# A nanobody against a Treponema 4-fold beta flower protein

## The starting complex

We begin with a 120-residue nanobody sitting on a 4-fold beta flower protein from Treponema, possibly one domain of it.

Target: MDYLYDKNGNAVGIMKNNRIYDMNGAYSGQLDGSHVHKSDGSYVGELNNGMVLNMFKVRTPLVPAVPSYEVPPVPPVPRVPFPTIYSDVSDDLFNKD

Starting nanobody: EVQLVESGGGLVQPGGSLRLSCTTSTSLSSLLALGWYRQAPGKQRELVASIALEIYIYYADSMKGRFTISRDNARNTVFLEMNNLTTEDTAVYYCNAEKSTPNGFYSSYWGQGTQVTVSS

Predicted complex (target, then binder):
């Protein structure tokens, strides 16, 4: 299990068995290599240094997986803020819009 | 796989100064980030200061220009200079290092901590 963070160092979700869940344990997406897709299969961005970033790639949608549930994770110690030239798109991953 | 050893803690009077050191087992340039955290009794561990990507320096708001983080690449050492200390700065101070891992994640490594006590 690995935590996902926003650029300000706040935990926003977890990855377990190539599935992504928010901090409430709700299924939110899937990982294919470094490529992050929403629960509906649409591409969001790249996993880079524990963040989900728009690195200007284009990927075809995946077939949506059957939703699953995880126990809400224990919040970790906040991470060092990590500046990047890429947009942090973790909000797109965890929002239905 | 990254070992961190803190030193330089101790007892200091209010208004005093102290310099903490953290020596790493690997080159500082091989690390994504280095940071100092602290934990006072009964409180959560909090970020004090950090250096990311060798050049991006962050300080927590409560430090108000009293603390300075720096690094010496030749000695694999990161420092925290603490000035104008108050009793509220009493805590165990921890060194933290982050190293990139495959598949777009990172690993976090912690030192054992060094006690800083500010009392008259």
């Amino acid at each position: 299990m690995d935590y996902l963070y926003d650029k300000n160092g706040n935990a926003v979700g977890i990855m377990k068995n190539n599935r992504i869940y928010d901090m409430n344990g709700a299924y939110s997406g899937q990982l294919d290599g470094s490529h992050v897709h929403k629960s509906d299969g649409s591409y969001v961005g790249e996993l880079n240094n524990g963040m989900v970033l728009n690195m200007f790639k284009v990927r075809t949608p995946l077939v949506p997986a059957v939703p699953s549930y995880e126990v809400p994770p224990v919040p970790p110690v906040p991470r060092v803020p990590f500046p990047t030239i890429y947009s942090d798109v973790s909000d797109d991953l965890f929002n239905k819009d | 796989e990254v070992q961190l050893v803190e030193s330089g803690g101790g007892l200091v009077q209010p208004g005093g100064s102290l310099r903490l050191s953290c020596t790493t087992s690997t080159s500082l340039s091989s690390l994504l980030a280095l940071g100092w955290y602290r934990q006072a009794p009964g409180k959560q561990r909090e970020l004090v200061a950090s250096i990311a990507l060798e050049i991006y320096i962050y300080y927590a708001d409560s430090m108000k220009g009293r603390f300075t983080i720096s690094r010496d690449n030749a000695r694999n050492t990161v420092f925290l200079e603490m000035n104008n200390l108050t009793t509220e700065d009493t805590a165990v101070y921890y060194c933290n290092a982050e190293k990139s891992t495959p598949n777009g994640f990172y690993s976090s490594y912690w030192g054992q901590g060094t006690q800083v006590t500010v009392s008259s």

Nothing here is measured: every structure and every effect is a prediction. Numbering runs sequentially along each chain, without an antibody scheme.

The nanobody's CDR1, CDR2 and framework cradle a proline-rich target loop, Val77 to Pro83. Its CDR3 reaches the target's Asn49–Gly50 loop and neighbouring strands. Each candidate makes one mutation in the template, our best design so far, and replaces it only by doing better.

## CDR3 and CDR1 around the target's Asn49

Take p.Asn103Leu, in CDR3, where the asparagine only grazes the target's Leu47. Carrying this mutation, the nanobody is predicted to be a stronger binder, and it becomes the template. Leucine rests on the target's Gly33, while framework Arg45 picks up the target's Val77. A nonpolar side chain plausibly suits the exposed surface of a glycine, provided it reaches comfortably.

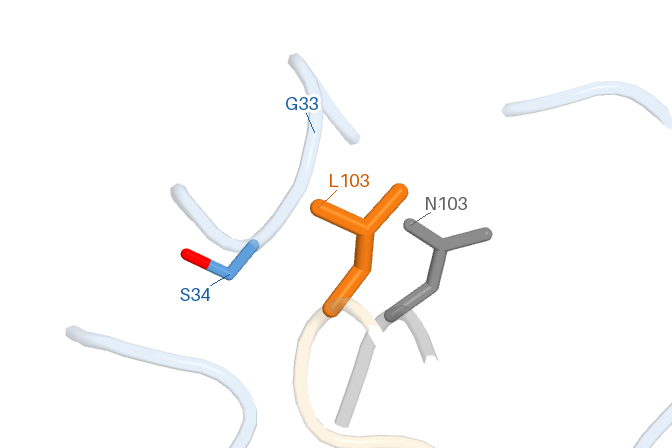
The p.Asn103Leu site beside target Gly33 and Ser34, with the old side chain gray, the new one orange and target residues blue. Dashes in these pictures mark polar contacts in a single prediction; the description keeps to bonds found in a majority of the models.

Next door is p.Gly104Lys. The glycine makes backbone hydrogen bonds with the target's Asn49 and Gly50. This mutation is expected to impair binding severely. No reliable pose emerges; perhaps a long, charged side chain cannot be housed where the backbones meet.

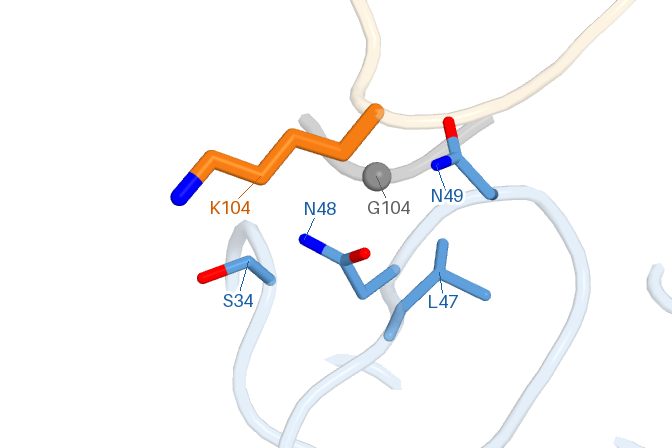
The p.Gly104Lys site with target Ser34, Leu47, Asn48 and Asn49.

In CDR1, p.Leu32Gln replaces a leucine lying against the target's Asn49 and Phe82. The interface is likely far worse than the template's. The model cannot place this nanobody with confidence, which suggests that a polar amide is a poor partner for the phenyl ring.

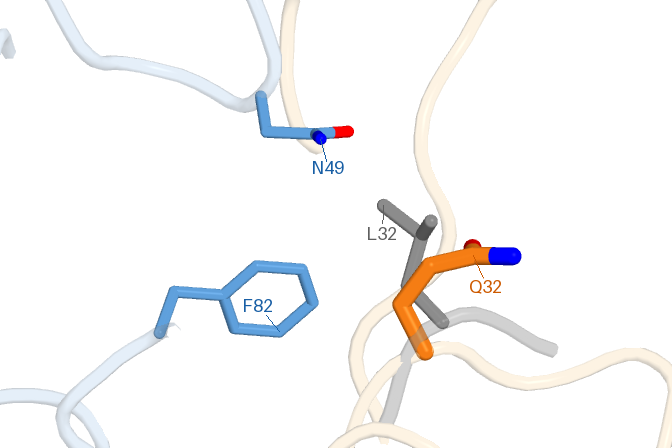
The p.Leu32Gln site with target Asn49 and Phe82.

With p.Leu32Phe, an aromatic ring faces those same two residues. Against the target, this form is predicted to perform worse. Both contacts survive, but the nanobody's Leu103 leaves Gly33. Hydrophobicity alone seems insufficient, so leucine's size and shape probably matter too.

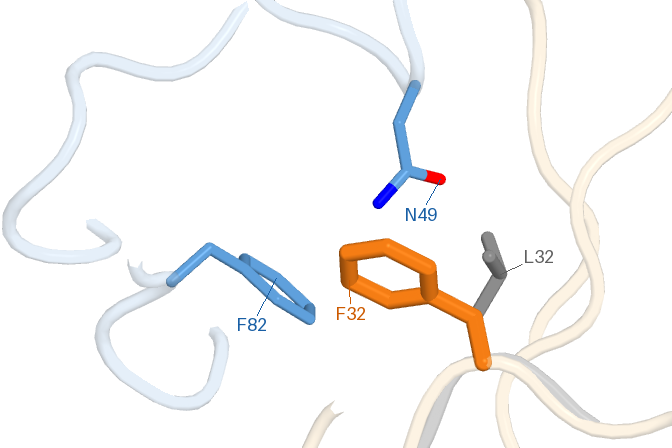
The p.Leu32Phe site with target Asn49 and Phe82.

Back in CDR3, p.Leu103Val shortens the side chain covering the target's Gly33. With valine, the nanobody is expected to be a much weaker binder. Yet valine touches both Gly33 and Ser34, so the contacts don't explain the loss. Branching next to the backbone may strain the loop.

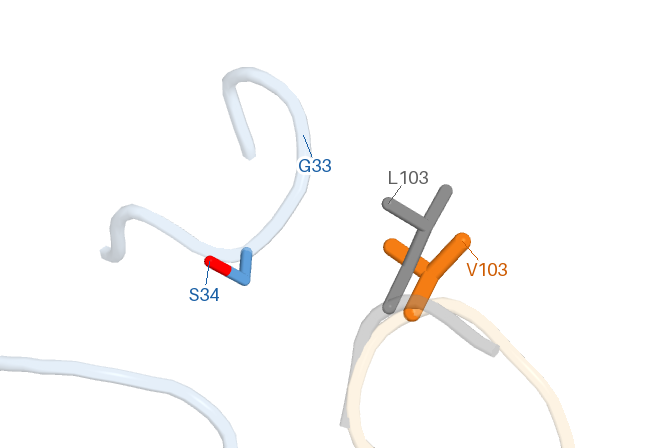
The p.Leu103Val site with target Gly33 and Ser34.

Now p.Tyr106Phe removes the hydroxyl from a CDR3 ring set among the target's Tyr5, Asn49, Gly50 and Arg79. This is predicted to improve binding, and we carry it forward alongside Leu103. The ring keeps every partner except Asn49. Elsewhere, the nanobody's Tyr37 gains packing on Val80, and its Ala52 and Leu53 reach Pro83, although Ala33 leaves Val80 and Ser100 loses a hydrogen bond to Asn49. The ring apparently does the work, and shedding the hydroxyl may let the nanobody settle differently.

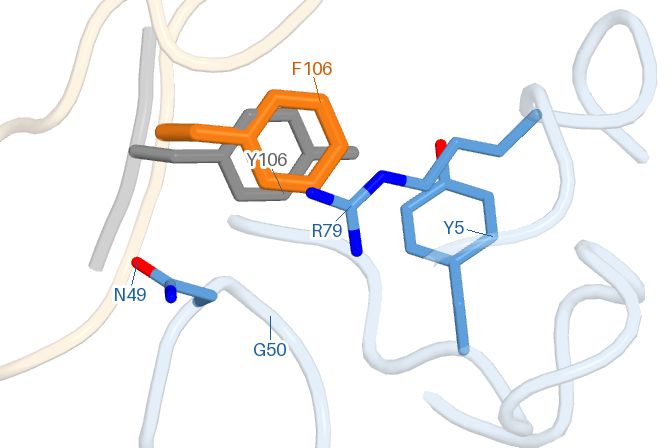
The p.Tyr106Phe site with target Tyr5, Asn49, Gly50 and Arg79.

Consider p.Gly104Tyr, at the glycine paired with the target's Asn49–Gly50 backbone. The resulting interface is likely worse than the template's. The hydrogen bonds persist, and tyrosine adds contacts with the target's Gly33, Ser34 and Leu47. But the nanobody's Leu103 loses Gly33 and its Phe105 loses the target's Leu31, so the newcomer may be displacing its neighbours.

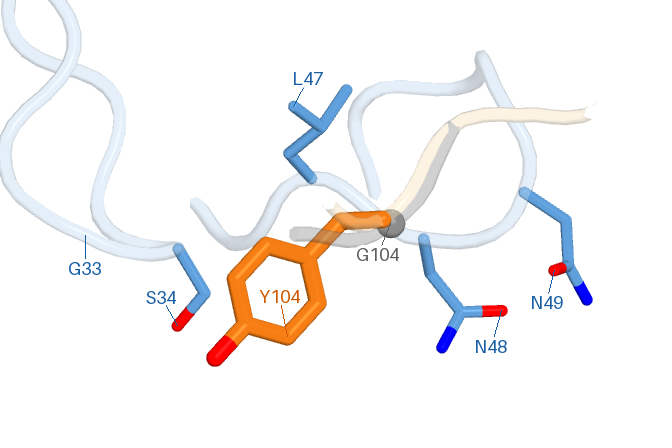
The p.Gly104Tyr site with target Gly33, Ser34, Leu47, Asn48 and Asn49.

## CDR2 at Pro83, and the length of CDR3

In CDR2, p.Tyr56Ile replaces a ring lying on the target's Pro83. We expect this form to perform worse against the target. Isoleucine still touches the proline, but the nanobody's Ala52 and Leu53 no longer do. A flat aromatic face is a classic partner for proline, and may hold this corner together.

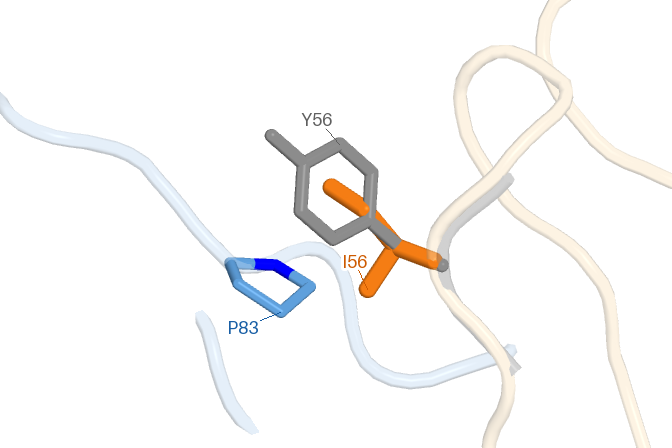
The p.Tyr56Ile site with target Pro83.

The mutation p.Tyr56Arg offers that same proline a long, charged side chain. Carrying it, the nanobody is predicted to be a weaker binder. Arginine reaches Pro83, but Leu53 lets go. Its flat guanidinium group appears to be no substitute for the ring.

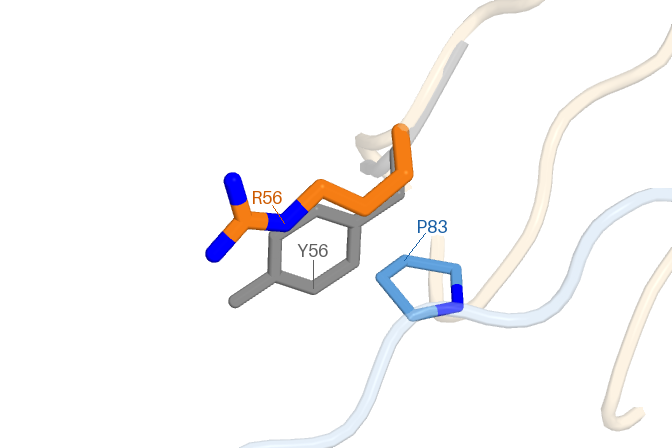
The p.Tyr56Arg site with target Pro83.

In CDR3, p.Gly104Ser adds a small side chain where glycine bonds to the target's Asn49 and Gly50. This is expected to impair binding. Serine keeps those bonds and touches the target's Leu47, yet Leu103 and Phe105 lose the same contacts as with tyrosine. Since even serine has a cost, the loop may need glycine's compactness or backbone freedom.

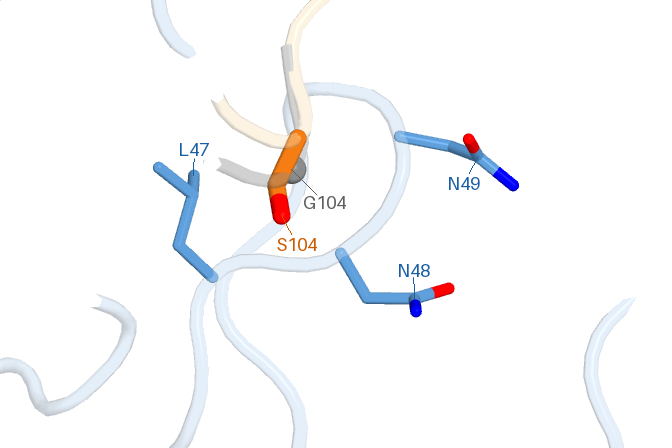
The p.Gly104Ser site with target Leu47, Asn48 and Asn49.

Near the base of CDR3, p.Glu98Asp shortens a glutamate that lies along the target's Arg79 and forms a salt bridge with it. The interface is likely much worse. The bridge remains, but the packing against Arg79 goes, as do contacts from the nanobody's Tyr37, Ala52 and Leu103. Keeping the charges together with a shorter arm may pull the nanobody out of position.

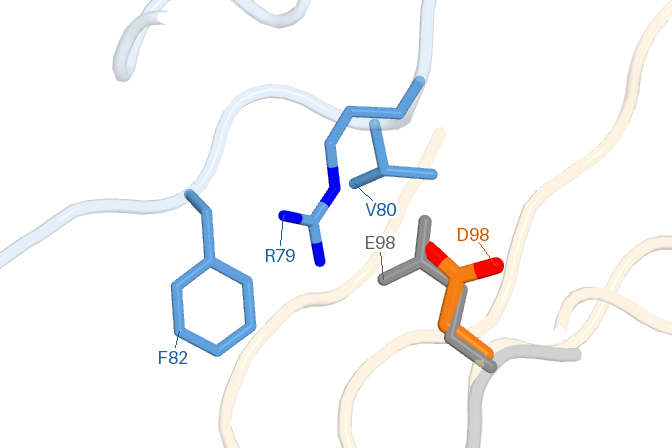
The p.Glu98Asp site with target Arg79, Val80 and Phe82.

With p.Phe106Asn, a small amide replaces the ring between the target's Tyr5, Gly50 and Arg79. This form is predicted to perform far worse, and its position on the target becomes uncertain. Tyrosine and phenylalanine both sit here, so the site probably needs a broad ring to fill it.

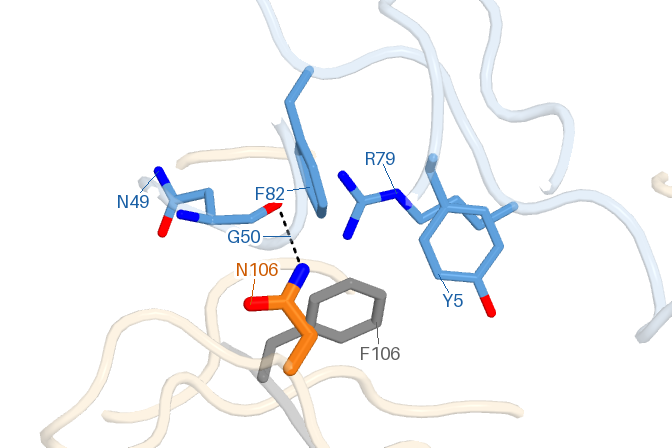
The p.Phe106Asn site with target Tyr5, Asn49, Gly50, Arg79 and Phe82.

## The proline-rich loop and the neighbouring strands

In CDR1, p.Ala33Val enlarges a residue that just brushes the target's Val80 and Phe82. With valine, the nanobody is expected to be a weaker binder. The new side chain contacts both, but framework Tyr37 loses its packing and backbone hydrogen bond with Val80, and Ala52 leaves Phe82. The extra bulk may prop the target loop away.

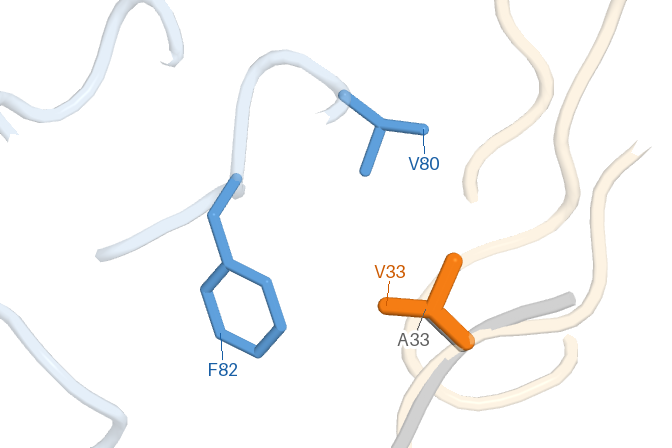
The p.Ala33Val site with target Val80 and Phe82.

In CDR2, p.Leu53Phe changes a leucine spanning the target's Phe82 and Pro83. This is predicted to impair binding greatly. The ring keeps only Phe82, while the nanobody's Ala52, Leu103 and Phe105 each lose a contact. Such scattered losses suggest that the larger side chain shifts the whole pose.

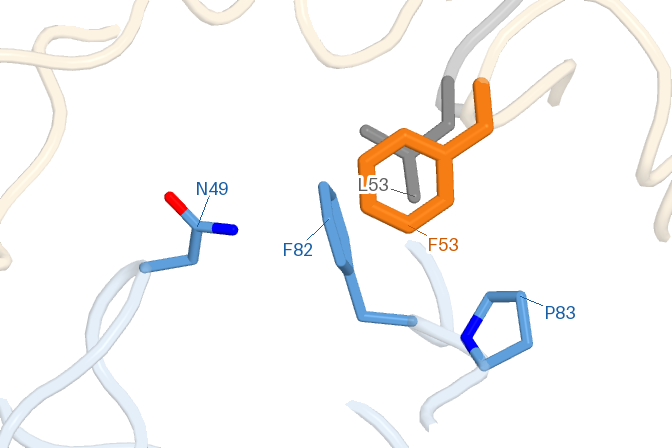
The p.Leu53Phe site with target Asn49, Phe82 and Pro83.

Nearby, p.Tyr56Leu swaps the ring on the target's Pro83 for a branched aliphatic chain. The interface is likely worse than the template's. Leucine touches the proline, but Ala52 and Leu53 lose it, and the nanobody's Trp110 leaves Val77. All three replacements point toward a preference for an aromatic face.

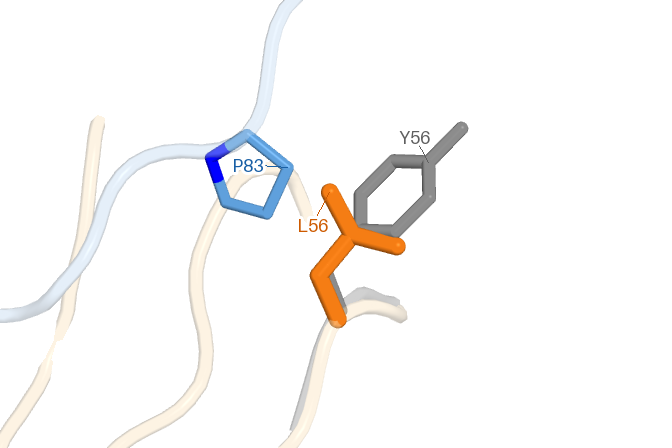
The p.Tyr56Leu site with target Pro83.

Then p.Glu98Arg reverses the charge of the CDR3 residue salt-bridged to the target's Arg79. We expect this form to perform far worse. No dependable binding arrangement appears, presumably because repulsion replaces attraction. Together with the aspartate result, this argues that both charge and reach matter.

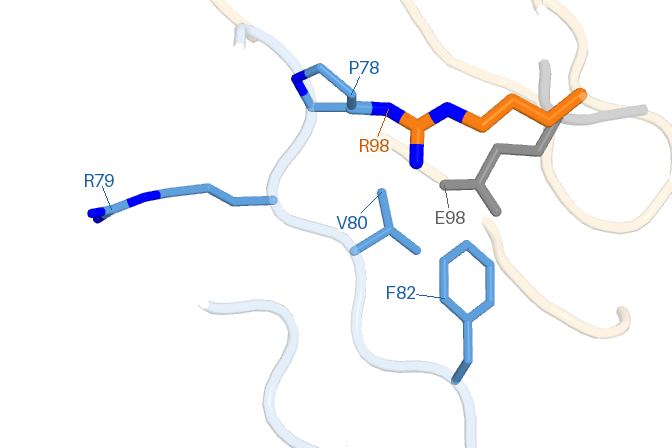
The p.Glu98Arg site with target Pro78, Arg79, Val80 and Phe82.

In CDR1, p.Leu32Arg puts a positive charge where leucine meets the target's Asn49 and Phe82. Carrying it, the nanobody is predicted to be a much weaker binder. Arginine retains only Phe82, and CDR3 loses contact with the target's Gly33 and Leu31. As with glutamine, polarity seems more costly here than a hydrophobic misfit.

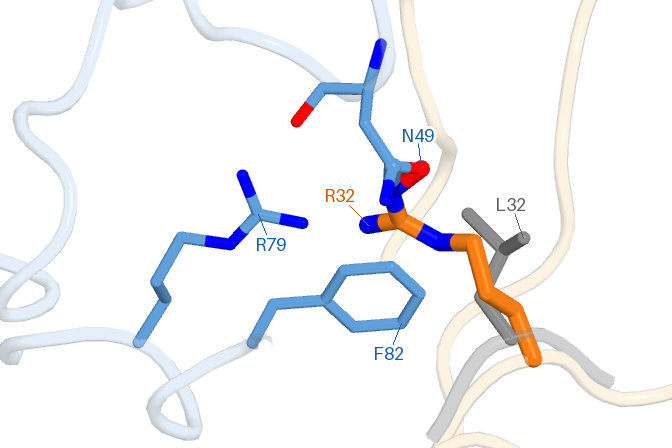
The p.Leu32Arg site with target Asn49, Arg79 and Phe82.

In CDR3, p.Phe105Met replaces a ring touching the target's Asp2, Leu4, Met15, Leu31 and Leu47. This is expected to improve binding, and methionine joins the template. It keeps Leu4, Met15 and Leu47, gives up the other two, and adds Gly50. The nanobody's Gly104 gains a backbone hydrogen bond with Asn48, and its Ala33 meets Phe82, though Ala52 leaves Pro83. A flexible chain may fit this hydrophobic patch while letting the backbones pair more fully.

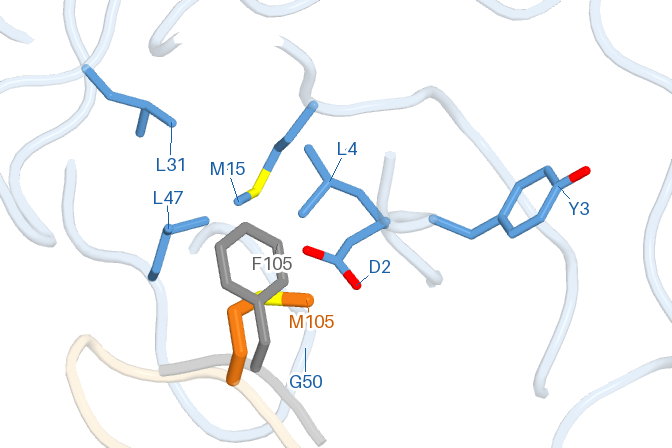
The p.Phe105Met site with target Asp2, Tyr3, Leu4, Met15, Leu31, Leu47 and Gly50.

At the end of CDR1, p.Gly35Leu adds bulk where glycine scarcely meets the target's Val80. The interface is likely far worse. Leucine contacts Val80, but Tyr37 loses both its packing and its hydrogen bond there, and Ala33 leaves Phe82. Despite some new contacts elsewhere, leucine seems to take space the target loop needs.

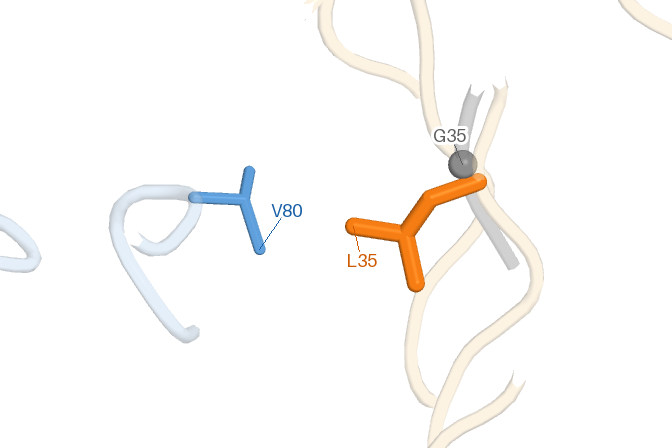
The p.Gly35Leu site with target Val80.

## The assembled complex

Our best design combines p.Asn103Leu, p.Phe105Met and p.Tyr106Phe, all in CDR3. It is predicted to bind far better than the starting nanobody, with a confidently modelled interface.

Its sequence: EVQLVESGGGLVQPGGSLRLSCTTSTSLSSLLALGWYRQAPGKQRELVASIALEIYIYYADSMKGRFTISRDNARNTVFLEMNNLTTEDTAVYYCNAEKSTPLGMFSSYWGQGTQVTVSS

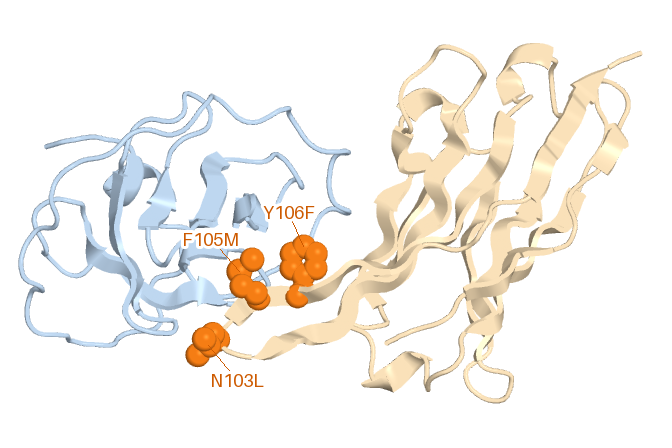
The whole final complex, with the target pale blue, the nanobody pale orange and side chains that differ from the start as orange spheres.

## What this target wants

In CDR3, the predictions favor leucine at 103 over the target's Gly33, and glycine at 104 pairing with the Asn48–Gly50 backbone. They favor flexible, hydrophobic methionine at 105 against the target's Leu4, Met15 and Leu47. The target's Arg79 is best served by phenylalanine at 106 and a full-length glutamate at 98.

Along the proline-rich loop, they favor leucines at binder positions 32 and 53 around Phe82, and tyrosine at 56 on Pro83. Small residues at 33 and 35 appear to let framework Tyr37 hold the target's backbone, though Tyr37 itself is untested.

They disfavor polar replacements at 32 and 106, a shortened side chain at 98 or 103, a positive charge at 98, and added bulk at 32, 33, 35, 53 or 104. In these models, a new contact often fails to pay when it disturbs those already in place.